The target is S-adenosylmethionine decarboxylase proenzyme from the Microgenomates group.

Target sequence: MKGFGLHLTLDGYGDRQDLLADSKLVREVLNSLPNLLQMRKILEPKVLWYDGGEKPEDRGVSGFVMIAESHIAIHTFSQKNFLTADIYSCKWFDAEKAIVYFKKAFGLKKIETEISQRGLQFPRT

Starting minibinder sequence: VAAARHERALFDLIVRYIRTAFRQARQRLRRALQQQQGDNGDPPPPQTVRVTIDDEDIERLPREELRRLRAEQQ

Co-folded model of the target and the binder:
């Protein structure tokens, strides 16, 4: 891997609003996905329901989990049929496996995703 | 049993589609970077692989392309 880390960003679209609003599902994903990617959690996932504040249509679930060298974060907007997530790690991980997992877990029908190498000038000595 | 086998086959096809899409995107990026090897001191742009996966595109795949994806798994 060139550079310091690999960053996956994922914007997902799907009509399973019941899954997108399910805090237990988001927690299960944050518990399981690190193991799937051979990453070690260093904190328990933090997951909370957001009621949208002044914009109830923005309600959804927000969560993250710290892994040894980075994180996984998920934000859902159940009324908008949308989620956004990212995974950053200074160790290589199978981003395609993660994308498949997100698609299946939330019933996503369309995914826009990017994989980037970051910290290209990171000193390796 | 038949419904479960159909569901598994569709999931396997989606997985192969995603793997193929990323293989192609990485190849396009690799070729673009090779064409920029003559740069005179300018830093290269960030190296990003971008993919869109859409069930509607998978449903519209030509029959021969679907057969090729299945054959690659075996």
């Amino acid at each position: 891997m060139k550079g310091f880390g690999l960053h996956l960003t994922l914007d997902g679209y799907g009509d399973r609003q019941d899954l997108l609003a399910d805090s237990k599902l988001v927690r299960e994903v944050l518990n399981s996905l690190p193991n799937l990617l051979q990453m070690r959690k260093i904190l328990e996932p933090k997951v909370l329901w957001y009621d949208g504040g002044e914009k109830p249509e923005d309600r959804g679930v927000s969560g993250f989990v710290m892994i040894a060298e980075s994180h996984i974060a998920i934000h859902t907007f159940s009324q908008k049929n949308f989620l956004t997530a990212d995974i950053y790690s200074c160790k290589w991980f199978d981003a395609e496996k993660a994308i498949v997992y997100f698609k299946k877990a939330f019933g996503l029908k369309k995914i826009e995703t990017e994989i980037s190498q970051r910290g290209l000038q990171f000193p390796r000595t | 049993v038949a419904a479960a086998r159909h569901e598994r086959a569709l999931f396997d096809l989606i997985v192969r589609y995603i793997r193929t899409a990323f293989r192609q995107a990485r190849q396009r990026l690799r070729r673009a970077l090779q064409q920029q090897q003559g740069d005179n001191g300018d830093p290269p742009p960030p190296q990003t692989v971008r993919v869109t996966i859409d069930d509607e595109d998978i449903e519209r795949l030509p029959r021969e392309e679907l057969r090729r994806l299945r054959a690659e798994q075996q």

All structures and binding effects here are computed predictions, with no experimental test behind them.

Problem: What does the replacement D55E do in the binder's second helix?

Solution: Predicted affinity falls sharply. Binder Asp55 forms a salt bridge with target Lys103 and lies against target Lys109, their backbones hydrogen-bonded. Glutamate keeps the charge and adds only a methylene, yet the design has no reliable bound model to show why it suffers. The starting sequence remains the parent, the best design so far and the basis for the next.

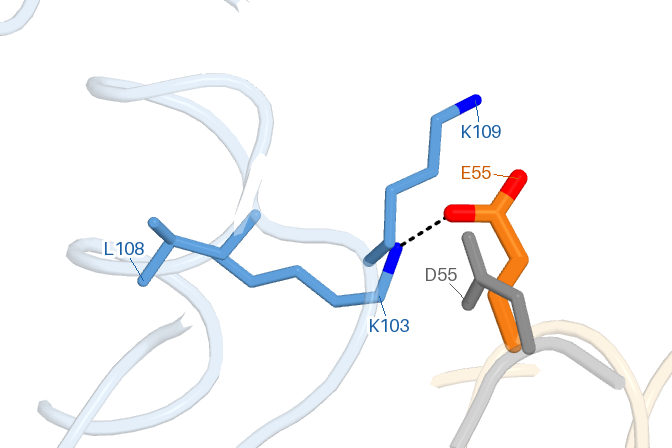
D55E is shown with the old side chain in gray, the new one in orange, and target Lys103, Leu108 and Lys109 in blue. Throughout, dashed lines are the polar contacts of just the one model drawn; some don't hold up in repeat predictions, and the text doesn't count them.

Problem: How do V15W, Q47Y and V51H fare together?

Solution: The design scores far below the parent and cannot be placed with confidence. In the parent, Val15 of the first helix touches target Val100, while loop residue Gln47 and strand residue Val51 pair with the target backbone at Gln117 and Thr113, respectively. The new rings may crowd these sites.

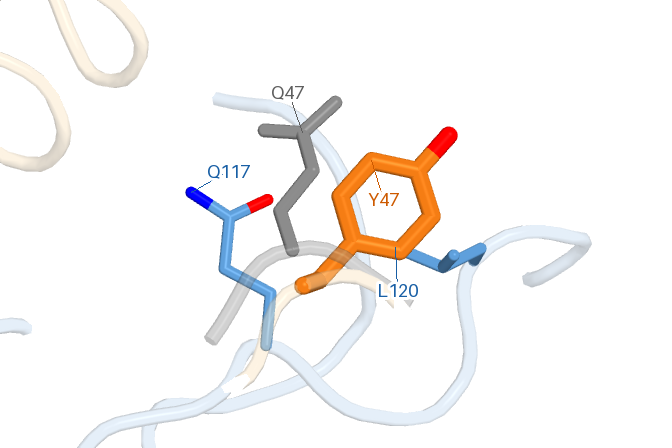
Q47Y appears with target Gln117 and Leu120.

Problem: What follows from R19D, T52H and D54Y?

Solution: The modelled interaction gets weaker. Binder Arg19, in the first helix, forms salt bridges with target Asp94 and Glu96. Aspartate loses them and puts a like charge near Glu96, a plausible cause of the decline. Binder residue 52 also moves its contact from target Lys110 to Glu112, while binder Tyr54 stays against Lys110.

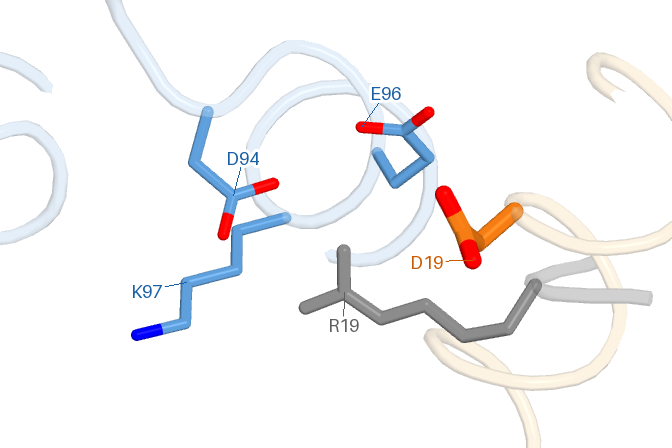
R19D is drawn with target Asp94, Glu96 and Lys97.

Problem: Where do V15P, V51L and T52N leave the design?

Solution: Predicted affinity is much lower, and the binding arrangement is uncertain. The parent's Val15 meets target Val100, and its strand residues Val51 and Thr52 meet target Thr113 and Lys110. Proline lacks a backbone amide hydrogen and may disrupt the first helix, though the strand replacements could also contribute.

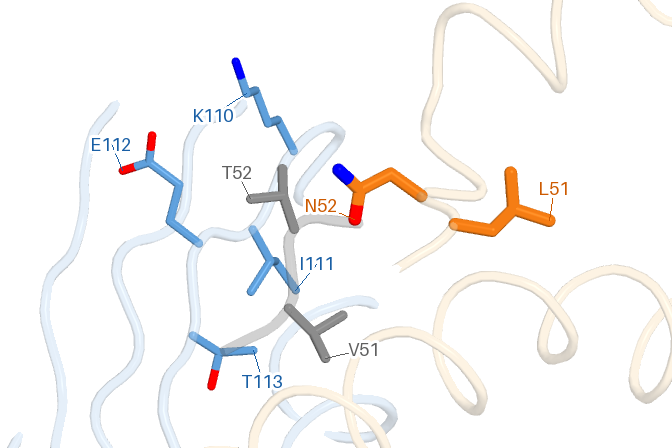
V51L and T52N are overlaid on the parent's pose beside target Lys110 through Thr113.

Problem: What happens when the first helix takes R19Y, F22T and R26H?

Solution: Predicted affinity decreases greatly, with no dependable model of the complex. The parent's Arg19 and Arg26 pair with target Glu96, and its Phe22 covers target Glu96, Ile99, Thr113 and Ile115. Giving up positive charge and a large hydrophobic ring together probably undermines this face of the helix.

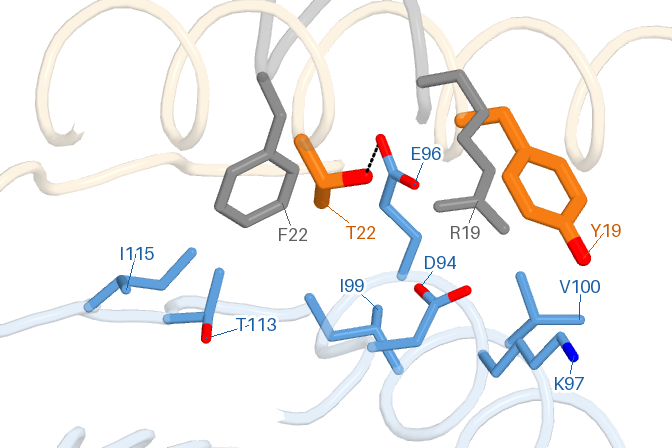
F22T and R19Y are shown with target residues including Asp94, Glu96, Ile99 and Ile115.

Problem: How does D54E, in the loop after the binder's strand, compare with the parent?

Solution: Predicted affinity rises, and this design becomes the parent. Either acid rests against target Lys110, but the longer glutamate may approach its positive charge more comfortably. The binder's first helix also shifts its contacts: Ile14, Val15 and Ile18 gain target Val100, Lys97 and Glu96, respectively, while binder Phe11, Ile14 and Arg26 lose their links to target Lys104, Lys103 and Glu96.

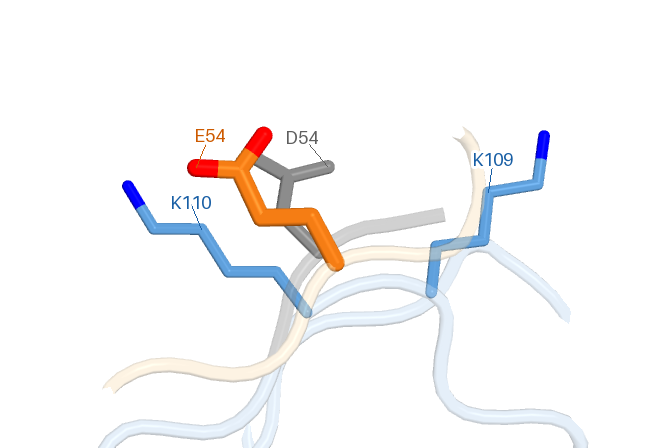
D54E appears with target Lys109 and Lys110.

Problem: With Glu54 carried forward in the binder, what do F11Y, R19E and Q47R do?

Solution: The modelled interaction gets far weaker, leaving no trustworthy placement. Binder Glu19 would face target Asp94 and Glu96, so repulsion is a likely contributor. The other replacements may disturb the parent's Phe11, against target Lys97 and Val100, and its Gln47, against target Gln117 and Leu120.

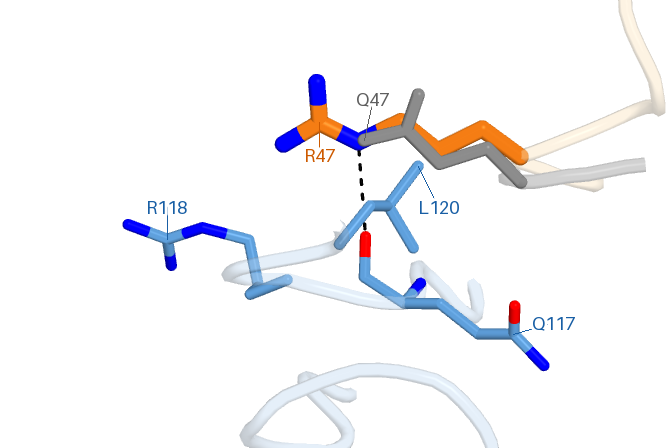
Q47R is drawn with target Gln117, Arg118 and Leu120.

Problem: What is the effect of I18V, F22Y and P45E?

Solution: The design scores above the parent, and all three replacements are kept. Binder Tyr22 preserves the ring's contacts with target Ile99, Thr113 and Ile115, adding hydrogen bonds to the Thr113 side chain and the target backbone at Thr113 and Glu114. Binder Val18 stays on target Glu96 and trades Ile99 for Val100, while binder Glu45, in a loop, only grazes target Lys2. The new hydroxyl is an appealing explanation, but it is not tested alone.

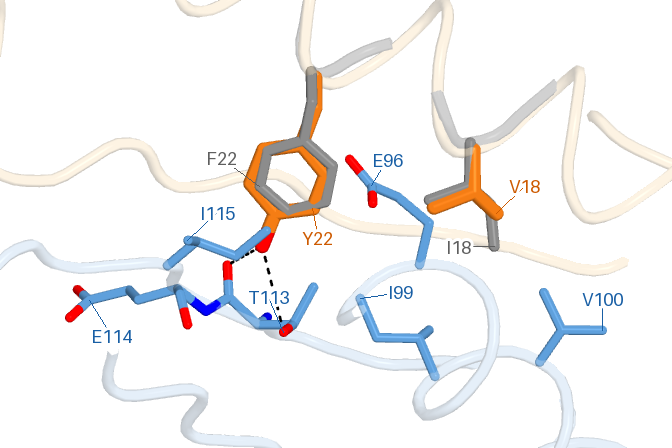
F22Y and I18V are shown with target Glu96, Ile99, Val100 and Thr113 through Ile115.

Problem: How does this parent respond to F11G, R19K and E54V?

Solution: Predicted affinity falls steeply. Binder Phe11 lies against target Val100 and Tyr101, whereas glycine hardly reaches Val100, a contact that binder Val18 loses. Binder Lys19 retains the salt bridges to target Asp94 and Glu96. Binder Val54 still meets target Lys110, but without a complementary charge. Lost packing and lost attraction could both matter.

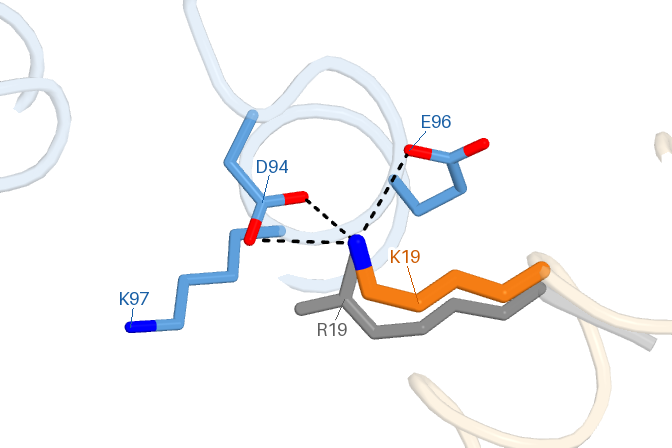
R19K appears with target Asp94, Glu96 and Lys97.

Problem: What comes of combining F11W, R19H and Y22R?

Solution: The design scores far below the parent, and its position on the target is unresolved. Mostly neutral histidine is unlikely to match binder Arg19 against target Asp94 and Glu96. Binder Arg22 would bring charge toward target Ile99 and Ile115, and binder Trp11 would need more room near target Val100.

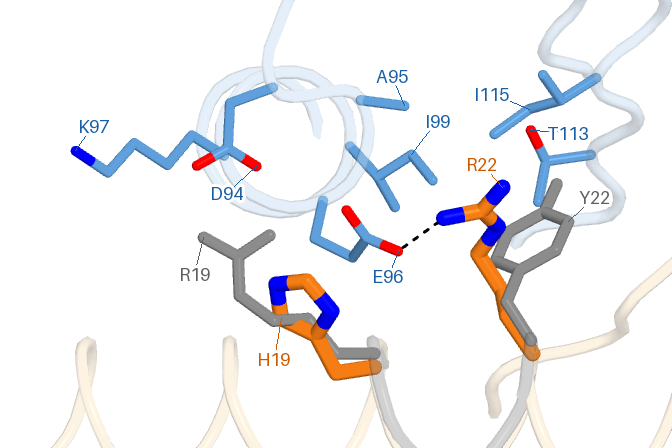
Y22R and R19H are drawn with target residues including Asp94, Glu96, Ile99 and Thr113.

Problem: What does R19K do by itself?

Solution: Predicted affinity is essentially unchanged, and the parent keeps Arg19. Lysine makes the same salt bridges with target Asp94 and Glu96, and binder Tyr22 picks up contact with Glu96. Positive charge seems to matter more here than which side chain supplies it. This also points to F11G, E54V or both as the source of the earlier loss alongside R19K.

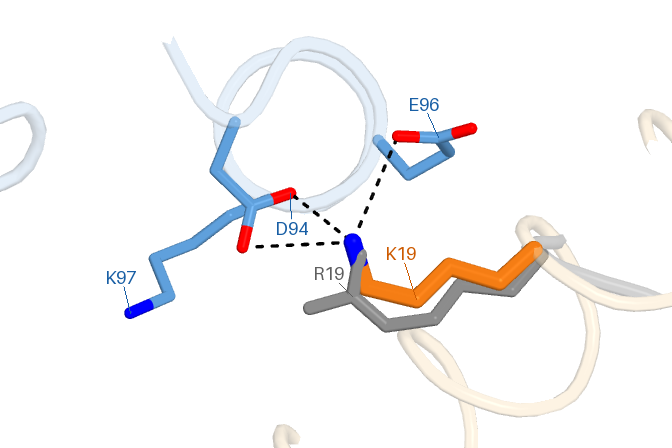
R19K is shown beside target Asp94, Glu96 and Lys97.

Problem: How do V18A, Q47E and E54K affect the design?

Solution: Predicted affinity is far lower, and no convincing complex emerges. Alanine offers less surface than binder Val18 to target Glu96 and Val100, and binder Lys54 may repel target Lys110. At binder position 47, glutamate lacks the amide that can donate a hydrogen bond to the backbone of target Gln117. These possible costs cannot be separated.

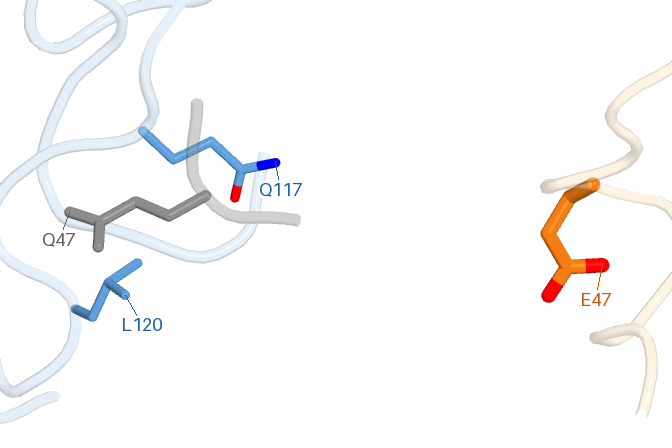
Q47E is superimposed on the parent's pose with target Gln117 and Leu120.

Problem: What results from Y22W, E45K and V51L?

Solution: The modelled interaction gets much weaker, without a reliable bound arrangement. Tryptophan enlarges the ring of binder Tyr22 and removes the hydroxyl that bonds to target Thr113 and Glu114. Leucine is less suited to strands than binder Val51, which pairs with target Thr113. Either could matter more than reversing the charge of binder Glu45, which merely brushes target Lys2.

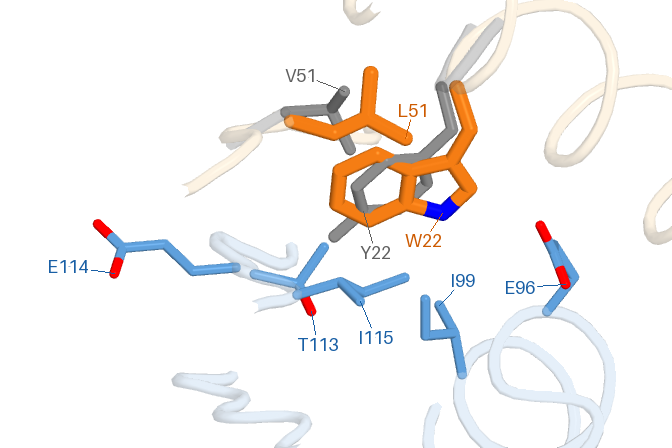
Y22W and V51L appear with target Glu96, Ile99 and Thr113 through Ile115.

Problem: How does a design with R19Y, T48Q and R50H fare?

Solution: Predicted affinity decreases sharply, and the new contacts are too uncertain to read. On the parent's strand, Thr48 hydrogen-bonds to target Ser116, and Arg50 forms salt bridges with target Glu112 and Glu114. With binder Arg19 also replaced, acidic patches on the target's helix and strand probably lose their partners together.

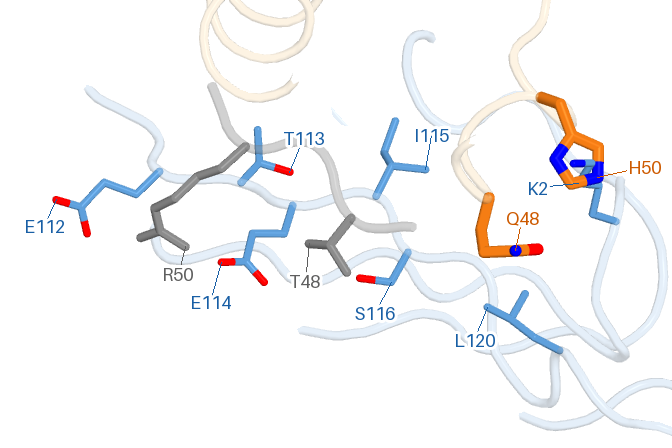
T48Q and R50H are laid over the parent's pose with target residues including Glu112, Glu114 and Ser116.

Problem: What do Q36E, Q47V and D55E do together?

Solution: The design scores far below the parent. Binder Glu55 adds a salt bridge to target Lys109 and keeps the one to Lys103, but binder Val47 loses glutamine's hold on target Gln117 and Leu120. Binder Val18 and Tyr22 lose target Val100 and Ile99, and binder Arg19 loses its bridge to target Glu96. Binder residue 36 has no lasting contact in either form. The added charge pair apparently cannot offset the losses.

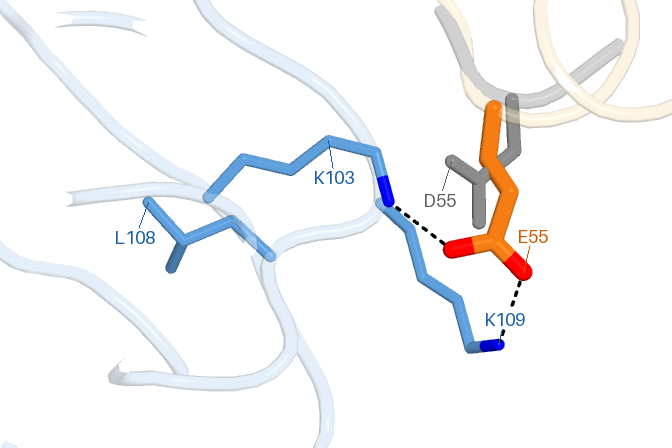
D55E is drawn with target Lys103, Leu108 and Lys109.

Problem: What happens with V15L, I58F and P62E?

Solution: Predicted affinity increases, making this design the parent. Binder Leu15 adds target Glu96 to its contacts with Lys97 and Val100. In the binder's second helix, Phe58 extends from target Lys103 to Lys109 and Ile111, while position 62 still makes no steady contact. Binder Ile14 regains target Lys103, and binder Tyr22 and Arg26 regain target Glu96, although binder Thr52 leaves target Lys110 and binder Asp55 loses its bridge to Lys103. Fuller packing may explain the gain, but no replacement is isolated.

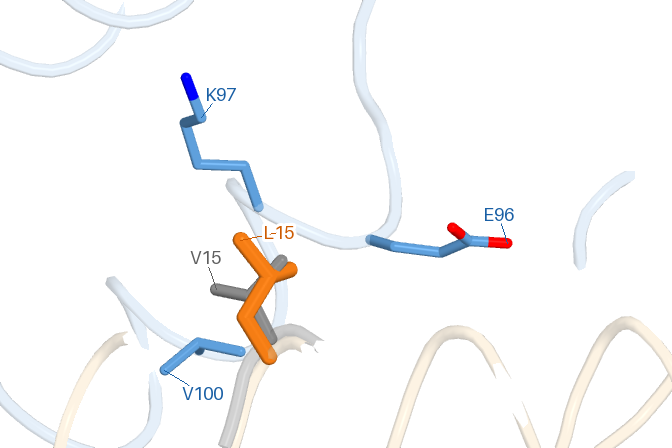
V15L appears with target Glu96, Lys97 and Val100.

Problem: Where do F11W, L15P and F58W take this parent?

Solution: Predicted affinity falls a long way, and the binder cannot be confidently positioned. The parent's Phe11 and Leu15 cover target Lys97 and Val100, and its Phe58 sits among target Lys103, Lys109 and Ile111. Proline may distort the helix, and the tryptophans may be too bulky.

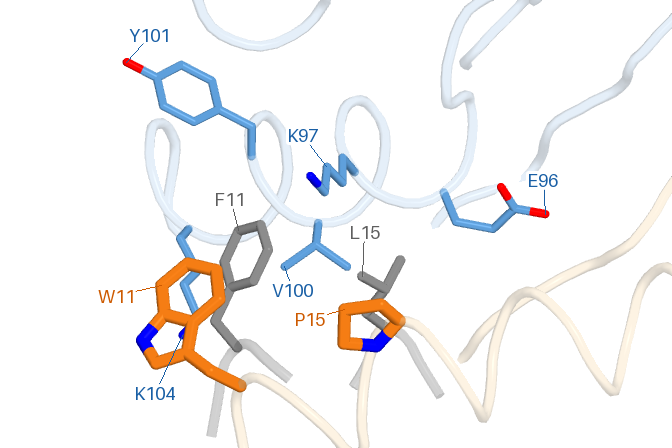
F11W and L15P are shown with target Glu96, Lys97, Val100, Tyr101 and Lys104.

Problem: What is the effect of R50D alone?

Solution: The modelled interaction gets far weaker, with no credible docking arrangement. Binder Arg50 pairs with target Glu112 and Glu114, so aspartate probably turns attraction into repulsion. Its low preference for strands may add to the cost.

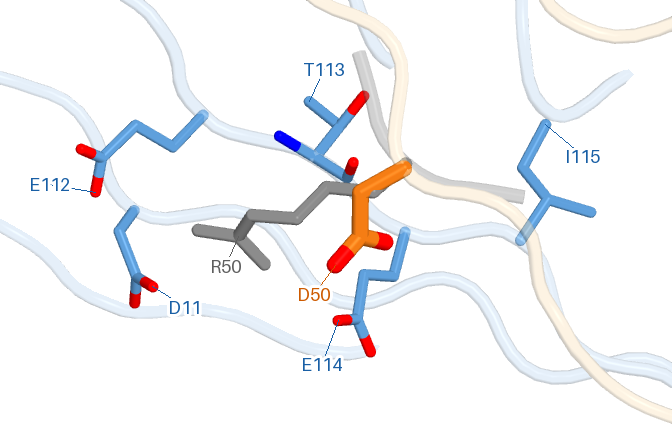
R50D is overlaid on the parent's pose with target Asp11 and Glu112 through Ile115.

Problem: What does E7D do in the first helix?

Solution: The design scores about level with the parent, which is retained. Binder Glu7 forms a salt bridge with target Lys104, whereas the shorter aspartate makes no consistent contact. That bridge therefore seems to contribute little.

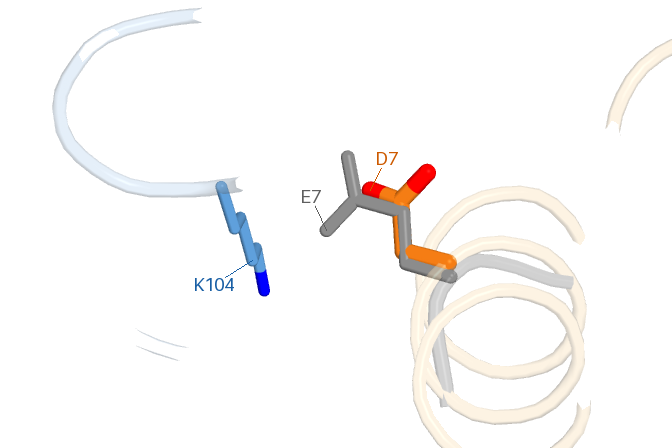
E7D is drawn with target Lys104.

The best design overall carries V15L, I18V, F22Y, P45E, D54E, I58F and P62E. Its predicted affinity is far higher than that of the starting design, and its interface is modelled with confidence.

Final sequence: VAAARHERALFDLILRYVRTAYRQARQRLRRALQQQQGDNGDPPEPQTVRVTIEDEDFERLEREELRRLRAEQQ

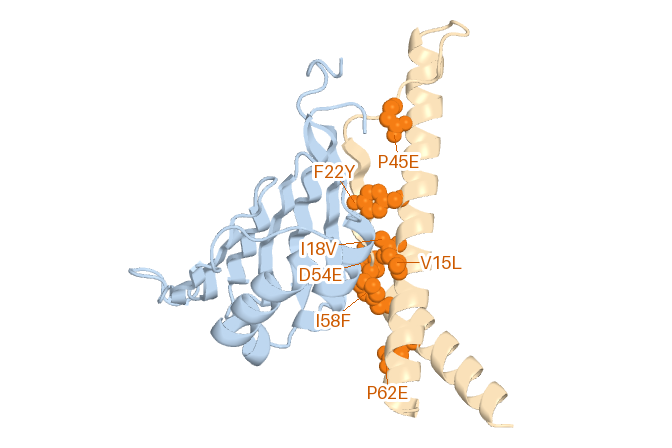
The whole final complex shows the target in pale blue, the binder in pale orange, and side chains that differ from the start as orange spheres.

The predictions favor a binder that pairs its backbone with the target's strand and lays a helix across the neighboring surface. Binder residues 47, 49, 51, 53 and 55 bond to the target backbone at Gln117, Ile115, Thr113, Ile111 and Lys109. Hydrophobic side chains at binder positions 11, 14, 15 and 18 surround target Val100. Binder Tyr22 combines packing with hydrogen bonds to target Thr113, and binder Phe58 reaches target Ile111, though each arrives with other replacements.

The models also favor complementary charge: arginine or lysine at binder position 19 for target Asp94 and Glu96, arginine at 50 for target Glu112 and Glu114, and glutamate at 54 for target Lys110. They disfavor aspartate at binder position 50 and glutamate in place of binder Asp55. On the less direct evidence of combined replacements, they also argue against acids at binder position 19, proline at 15, glycine at 11, tryptophan at the packing positions, and giving up Gln47 or Val51.